An aspartate in a loop of the target, a bacterial DUF2442 domain-containing protein, stands out at this site: the starting design, an 85-residue minibinder, surrounds it with arginines. All the structures and changes in binding described here come from computation rather than measurement.

Target sequence: MDFIPHVVEAEYIKNYTIRLRFSDGSIKIVSLESYVERGGVFSSLKDKEFFKNFFIDLNTLCWPNGADIAPERLYEIGKKVSNEMLEVAYEKS

Starting binder: QIIRFGNNPGGRRAYRKIRNHIIEVLEGNIEKYKELMKNHPDSDEYAIDSELVKKYLSKEEIEKLKEIMKGEDKKTQELFEELLQ

The predicted pose of the binder on its target:
């Protein structure tokens, strides 16, 4: 990639899926099921209430137990969304 | 030398602080940033190559990083000192 992405906004959608806005203005949806299965600090993410308790710190997605994911990785695995996909994700119609 | 901060809350936080400072310092030099991150495992290993840090960060930038890391616990400080040797 030609720049260093920063996560600037994150919103829970459903299951293990989060909508991210990056510093370049792009919006991506990330599915984090593979991280839930990794174990270690990620094992707590199986609990969806804990999973929802994410926050942004140091330009990336973090959880209270110290779990985090590199912003470059989130940018790589994230799926770019259309306006139609954003509407479906928010269940606005 | 590869310094591993560990897959635990303190180590991951320390790694994030260092990575964030590296991003700030090398944002204008994407090629050096890519080289440095290429020699660090992805976020799952939380490791940093001390030789590349010294190669690409100035003395002033390293002093700033020392200030950022002052609040970390003793184990993390020892790893950070090893990183800077």
């Amino acid at each position: 990639m030609d720049f260093i992405p920063h996560v600037v906004e994150a919103e829970y959608i459903k299951n293990y899926t989060i909508r991210l806005r990056f510093s370049d203005g792009s919006i991506k949806i990330v599915s984090l099921e593979s991280y839930v299965e990794r174990g270690g600090v990620f094992s707590s993410l199986k609990d969806k209430e804990f999973f929802k308790n994410f926050f942004i710190d140091l330009n990336t997605l973090c959880w209270p137990n110290g779990a985090d994911i590199a912003p470059e990785r989130l940018y790589e695995i994230g799926k770019k969304v259309s306006n139609e996909m954003l509407e479906v994700a928010y269940e606005k119609s | 030398q590869i310094i591993r901060f560990g897959n635990n809350p303190g180590g991951r936080r320390a790694y994030r602080k260092i990575r964030n400072h590296i991003i700030e310092v090398l944002e204008g030099n994407i090629e050096k940033y890519k080289e440095l991150m290429k020699n660090h495992p992805d976020s799952d290993e939380y490791a940093i190559d001390s030789e590349l840090v010294k190669k690409y960060l100035s003395k002033e930038e390293i002093e700033k990083l020392k200030e950022i890391m002052k609040g970390e616990d003793k184990k993390t400080q020892e790893l950070f000192e090893e990183l800077l040797q």

That aspartate is target D68, and it forms salt bridges with R12, R16 and R19 on the binder's first helix. The second helix lies against the target's N-terminus, M1 to I4, and reaches target E72.

## Variant 1: S43H

Binder S43 sits in a loop, with no consistent target contact. By the model's reckoning, S43H is a weaker binder than the starting design. The variant cannot be placed reliably on the target, so the contacts offer no explanation.

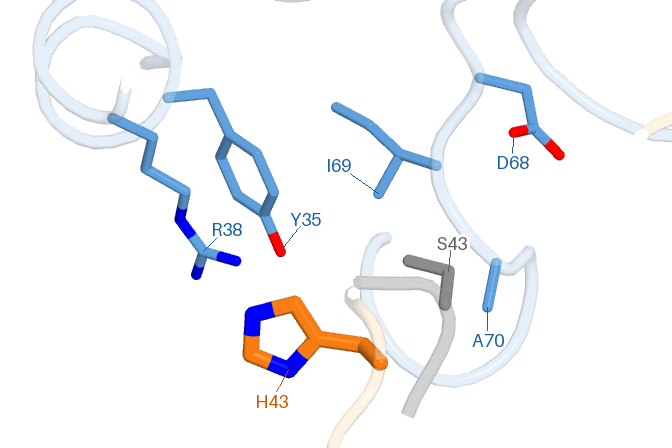
S43H overlaid on the earlier pose, with the old side chain gray, the new one orange, and target Y35, R38, D68, I69 and A70 blue. The close-ups each come from a single predicted structure, whose polar contacts are dashed; only those that persist from model to model count as bonds in the text.

## Variant 2: Y33R

Binder Y33, on helix 2, rests against target I4 and hydrogen-bonds to E72. Predicted affinity declines with Y33R, and no dependable pose emerges. Arginine could in principle pair with the glutamate, but it is probably a poor replacement for a flat ring against isoleucine.

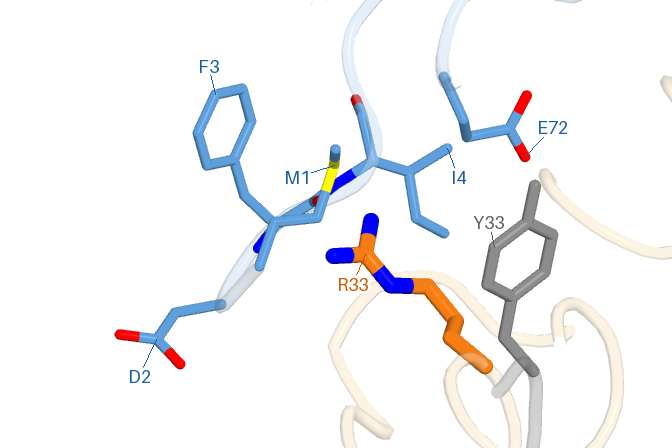
Y33R overlaid on the earlier pose, with target M1 to I4 and E72.

## Variant 3: E27Y

E27, in a binder loop, only grazes target I4. Modelled binding by E27Y resembles that of the starting design. The tyrosine lies against target F3, but this contact apparently brings little net benefit, and the substitution is not kept.

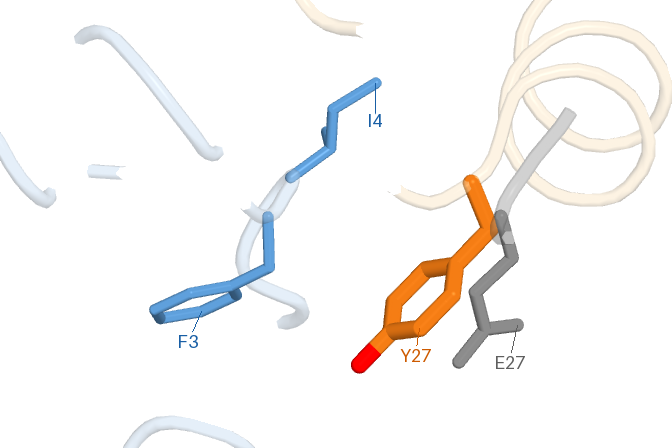
E27Y with target F3 and I4.

## Variant 4: K34F

Binder K34, on helix 2, hydrogen-bonds to the backbone of target M1. For K34F, the computed result is a loss of binding relative to the start. Its placement is uncertain, but a phenyl ring cannot donate that hydrogen bond, which may be the cost.

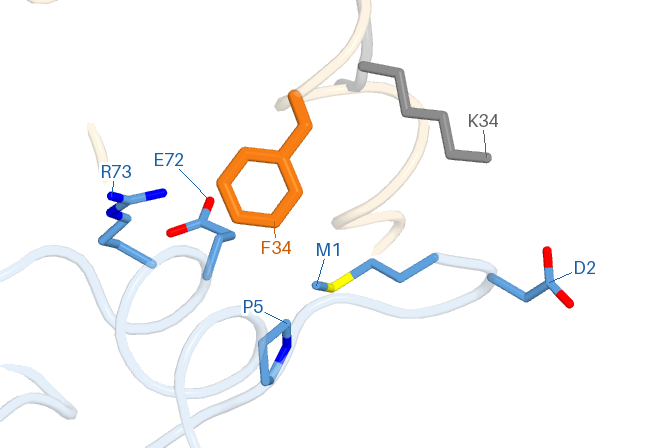
K34F overlaid on the earlier pose, with target M1, D2, P5, E72 and R73.

## Variant 5: R16E

Binder R16, on helix 1, forms salt bridges with target D57 and D68 while lying against L58 and C62. Think of R16E as a large downgrade to predicted binding. There is no trustworthy pose, but a carboxylate placed between those aspartates would likely turn attraction into repulsion.

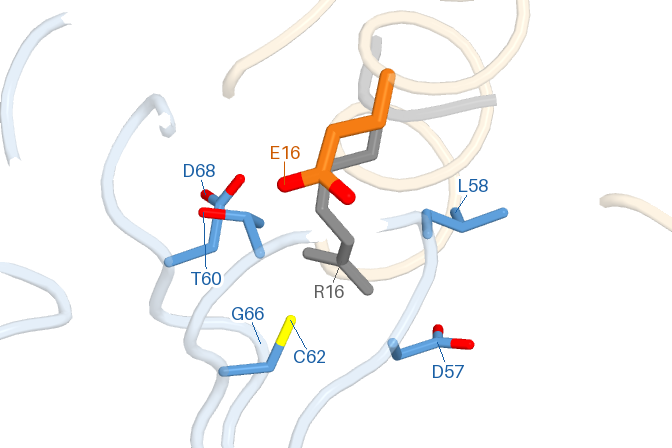
R16E overlaid on the earlier pose, with target residues including D57, L58, C62 and D68.

## Variant 6: R16I

Isoleucine now replaces the arginine that bridges target D57 and D68. With R16I applied, binding is expected to fall below that of the start. The modelled complex is unreliable; I suspect that a hydrophobic partner for target L58 cannot repay the missing salt bridges.

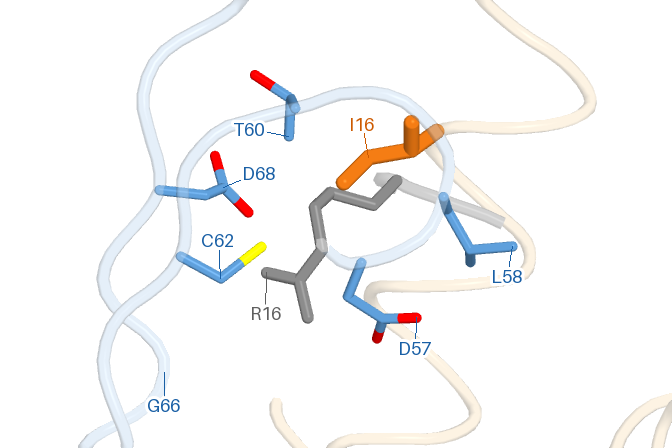
R16I with target D57, L58, T60, C62, G66 and D68.

## Variant 7: K34L

Leucine takes the place of the binder lysine that reaches the backbone of target M1. The model rates K34L a weaker binder than the starting design and settles on no convincing pose. Like phenylalanine, leucine lacks a side-chain donor, so hydrophobic bulk alone seems insufficient here.

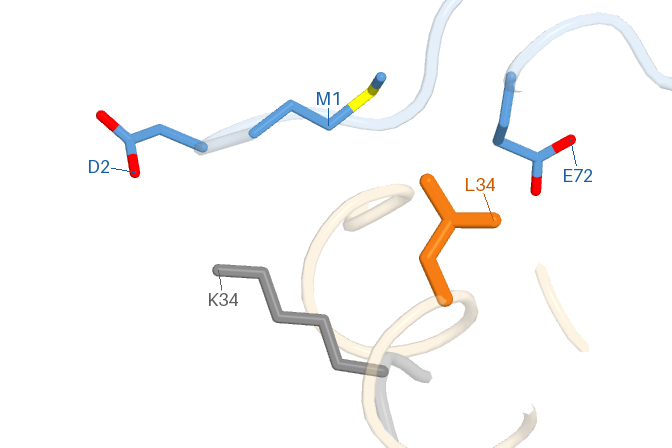
K34L overlaid on the earlier pose, with target M1, D2 and E72.

## Variant 8: R16N

This substitution puts a neutral amide where binder R16 meets the target's aspartates. The affinity prediction for R16N is a decline from the start. The geometry remains doubtful, though asparagine is probably too short to span D57 and D68, and it has no charge to offer them.

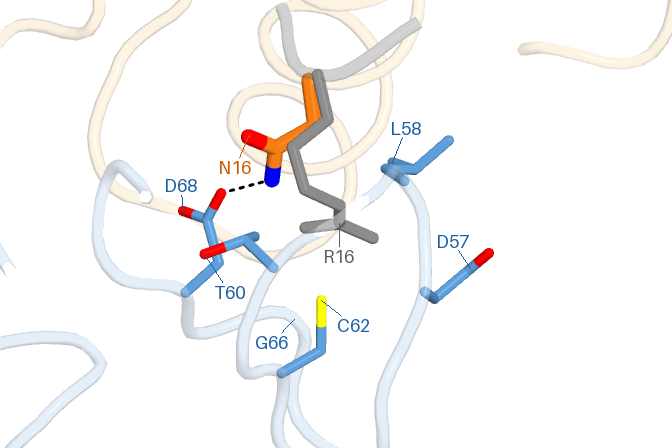
R16N with target D57, L58, T60, C62, G66 and D68.

## Variant 9: R16A

Alanine strips away both the charged tip of binder R16 and most of the side chain that touches target L58 and C62. Computed binding by R16A trails that of the starting design, with no well-defined pose. Since alanine is unlikely to clash, the loss suggests that the arginine itself contributes.

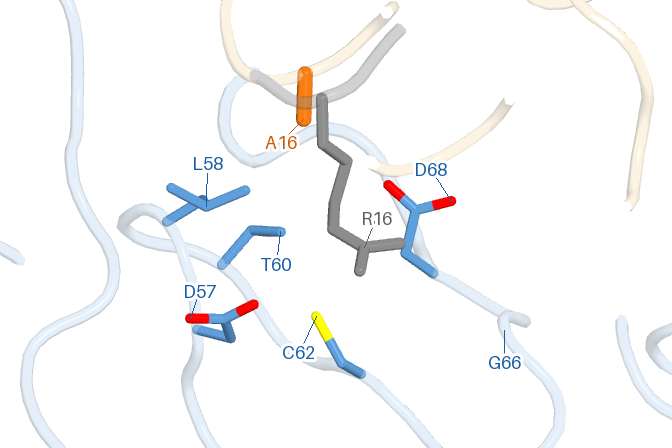
R16A overlaid on the earlier pose, with target residues including D57, L58, C62 and D68.

## Variant 10: D44K

D44 is a binder loop residue with no lasting hold on the target. For D44K, the predicted result is parity in binding with the start. The lysine leans on target R38, and binder Y46 gains a hydrogen bond to target D68. Bringing like charges together may offset any benefit, and the substitution is not carried forward.

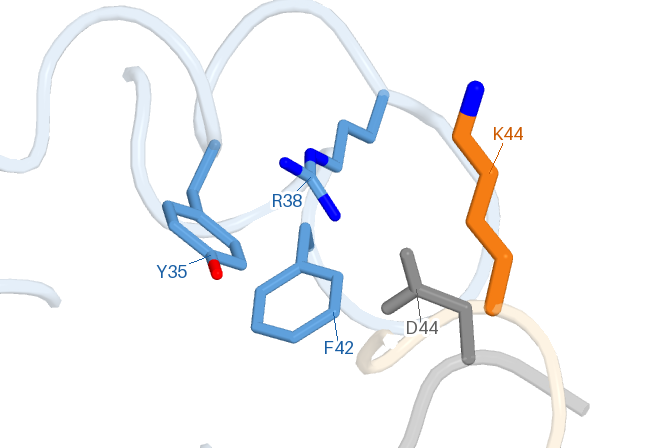
D44K with target Y35, R38 and F42.

## Variant 11: R16F

An aromatic ring replaces binder R16 beside target D57, L58, C62 and D68. R16F amounts to a downgrade in modelled binding from the start. No pose is secure, but the ring presumably supplies bulk while leaving the aspartates without their counter-charge.

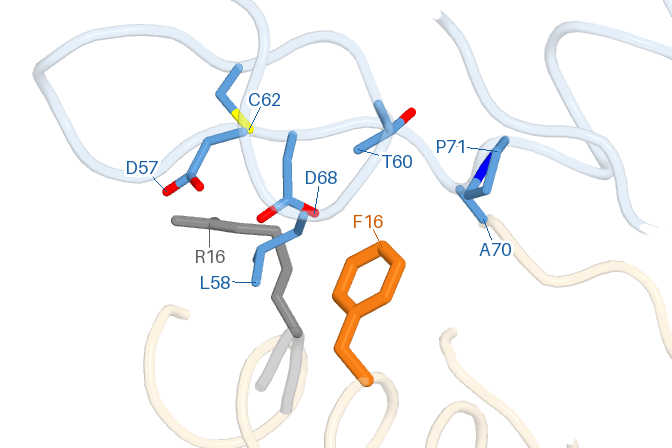
R16F with target residues including D57, L58, D68 and P71.

## Variant 12: R12I

Binder R12, on helix 1, touches target V41 and F42 and holds D68 through both a salt bridge and a hydrogen bond to its backbone. With R12I applied, binding is predicted to be reduced. The binder's position is unresolved; isoleucine might suit the hydrophobic neighbors, but its side chain cannot reproduce the polar interactions.

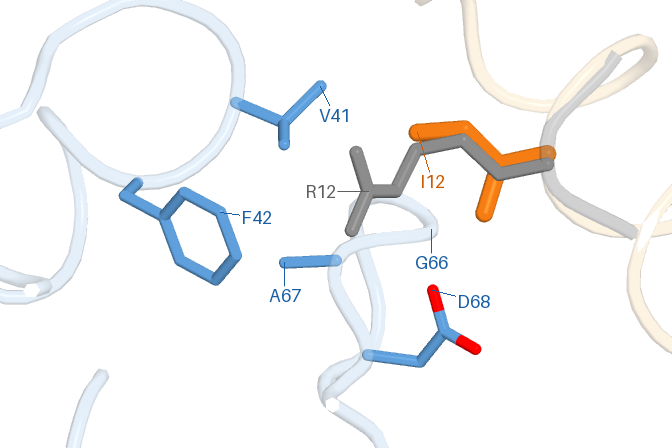
R12I overlaid on the earlier pose, with target V41, F42, G66, A67 and D68.

## Variant 13: R16W

Tryptophan replaces binder R16, the partner of target D57 and D68. By the model's estimate, R16W binds more weakly than the starting design, and it yields no credible pose. The indole can donate a hydrogen bond, but that is apparently no substitute for a charged guanidinium.

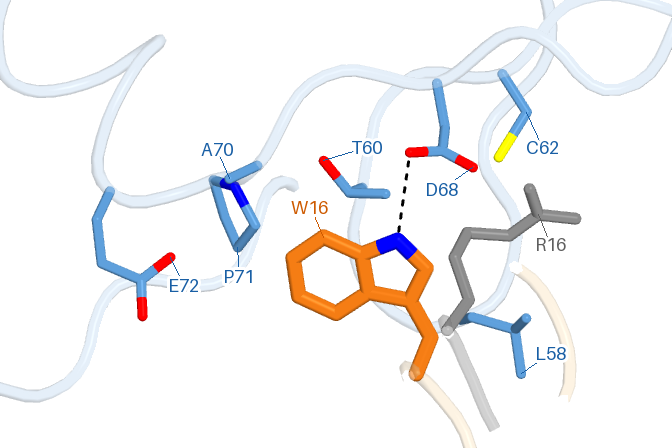
R16W with target residues including L58, C62, D68 and P71.

## Variant 14: P41Y

Binder P41 lies in a loop and makes no persistent target contact. Predicted affinity improves with P41Y, making this the best design so far.

The tyrosine settles against target E72 and R73, both in a helix, and the pose shifts. Binder P9 now touches target G66, while binder Y46 both contacts and hydrogen-bonds to target D68. The gain could come from the ring covering those long side chains, from freeing the loop of proline's constraint, or from the reseating as a whole.

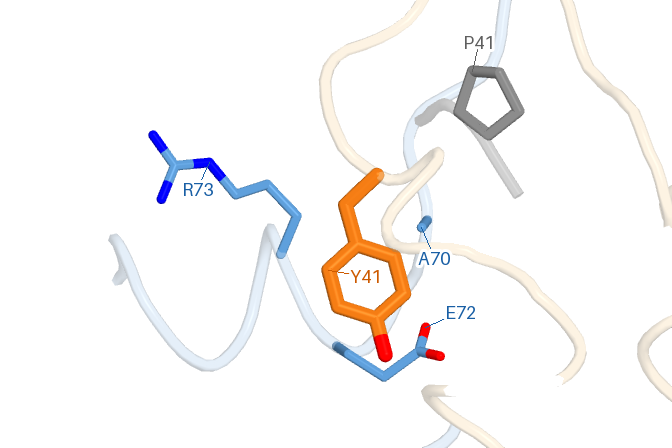
P41Y with target A70, E72 and R73, the old binder overlaid on the new pose.

## Variant 15: R16K

In the P41Y design, binder R16 still pairs with target D57 and D68 and lies against L58, C62 and D68. Modelled binding by R16K trails far behind that of the best design so far.

Lysine touches L58 and D68 but forms neither salt bridge, and binder P9 loses target G66. Positive charge alone seems insufficient: arginine's broad guanidinium can probably span the carboxylates in a way that lysine's compact amine cannot.

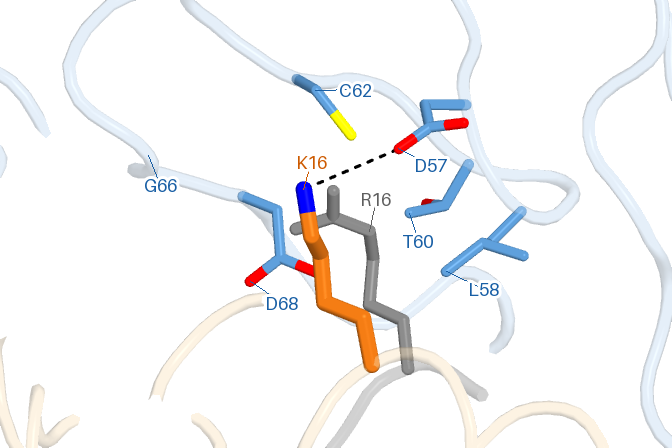
R16K with target D57, L58, T60, C62, G66 and D68.

## Variant 16: K34H

With P41Y in place, binder K34 no longer has a stable target contact. For K34H, the computed result is a gain in binding, and P41Y/K34H is carried forward.

Histidine rests on target M1 and hydrogen-bonds to the backbone of M1 and F3, although binder I30 loses target I4. A ring with polar nitrogens plausibly suits this exposed backbone better than phenylalanine or leucine, with the caveat that those were tried before the pose shifted.

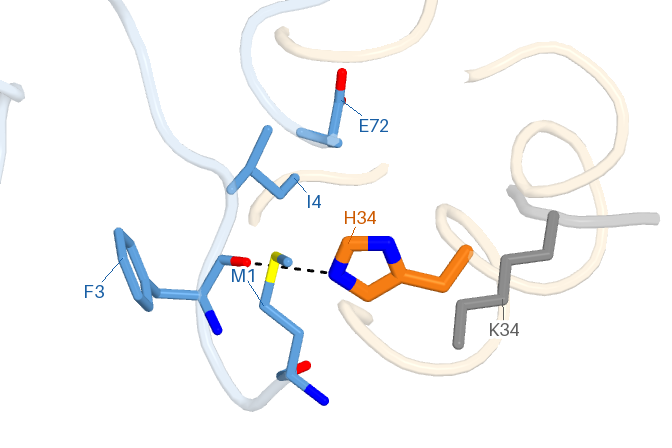
K34H with target M1, F3, I4 and E72.

## Variant 17: I23A

Binder I23, on helix 1, sits against target I4 and H6. Think of I23A as a large upgrade to predicted binding; it joins P41Y/K34H in the best design so far.

Alanine keeps the I4 contact and gives up H6, while binder N20 gains a hydrogen bond to the backbone of target L58. My reading is that the branched isoleucine props the helix away, and a methyl group lets it seat better.

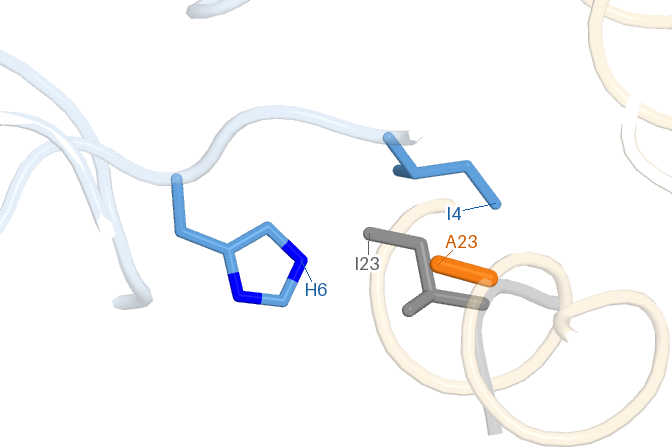
I23A with target I4 and H6.

## Variant 18: D42I

Binder loop residue D42 uses its own backbone to hydrogen-bond to target Y35 and R38. With D42I applied, binding is expected to be weaker than in the best design so far, so the aspartate stays.

Isoleucine finds no regular partner. Binder Y41 loses target E72, and binder R12 and H34 lose their bonds to the backbone of target G66 and M1, respectively. New contacts from binder R16 to target T60, and from R19 to target P5 and H6, apparently do not compensate. The aspartate may support a loop shape on which the wider interface depends.

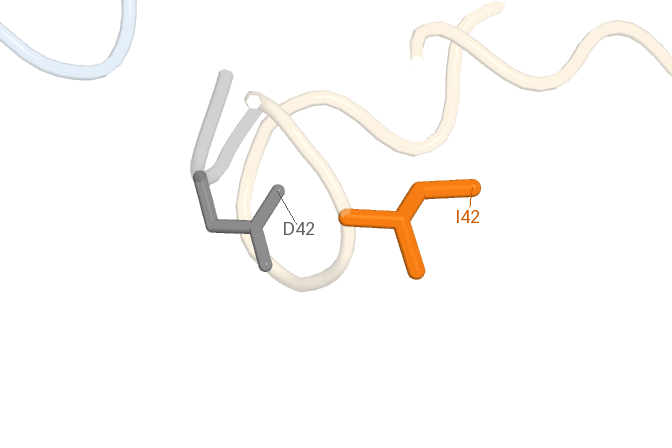
D42I with the old binder overlaid on the new pose and no target residue near enough to be drawn.

## What this target wants

The best design overall is I23A/K34H/P41Y, predicted to bind far better than the start, with a confidently modelled interface.

Final binder: QIIRFGNNPGGRRAYRKIRNHIAEVLEGNIEKYHELMKNHYDSDEYAIDSELVKKYLSKEEIEKLKEIMKGEDKKTQELFEELLQ

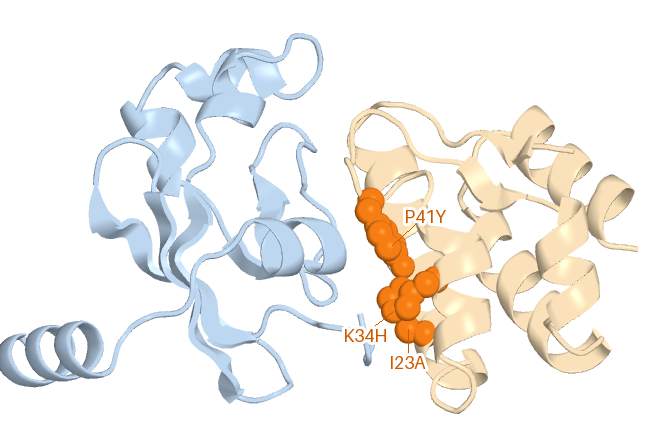
The final complex, with the target pale blue, the binder pale orange and the I23A/K34H/P41Y side chains as orange spheres.

The predictions favor arginines on binder helix 1 facing the target's acidic patch: R16 across D57 and D68, and R12 on D68 and the nearby backbone. Further along that helix, they favor a small side chain at 23 against target I4, with binder N20 reaching the backbone of target L58.

On helix 2, they favor tyrosine at 33 for target I4 and E72, and histidine at 34 for the target's N-terminal backbone. In the binder loop, they prefer tyrosine at 41 against target E72, with D42 and S43 retained; in the final complex, S43 touches target I69 and bonds to the backbone of A70.

The models argue against replacing R16, even with lysine, and against purely hydrophobic side chains at binder positions 12, 34 and 42. An added contact, as with E27Y or D44K, does not by itself improve predicted binding.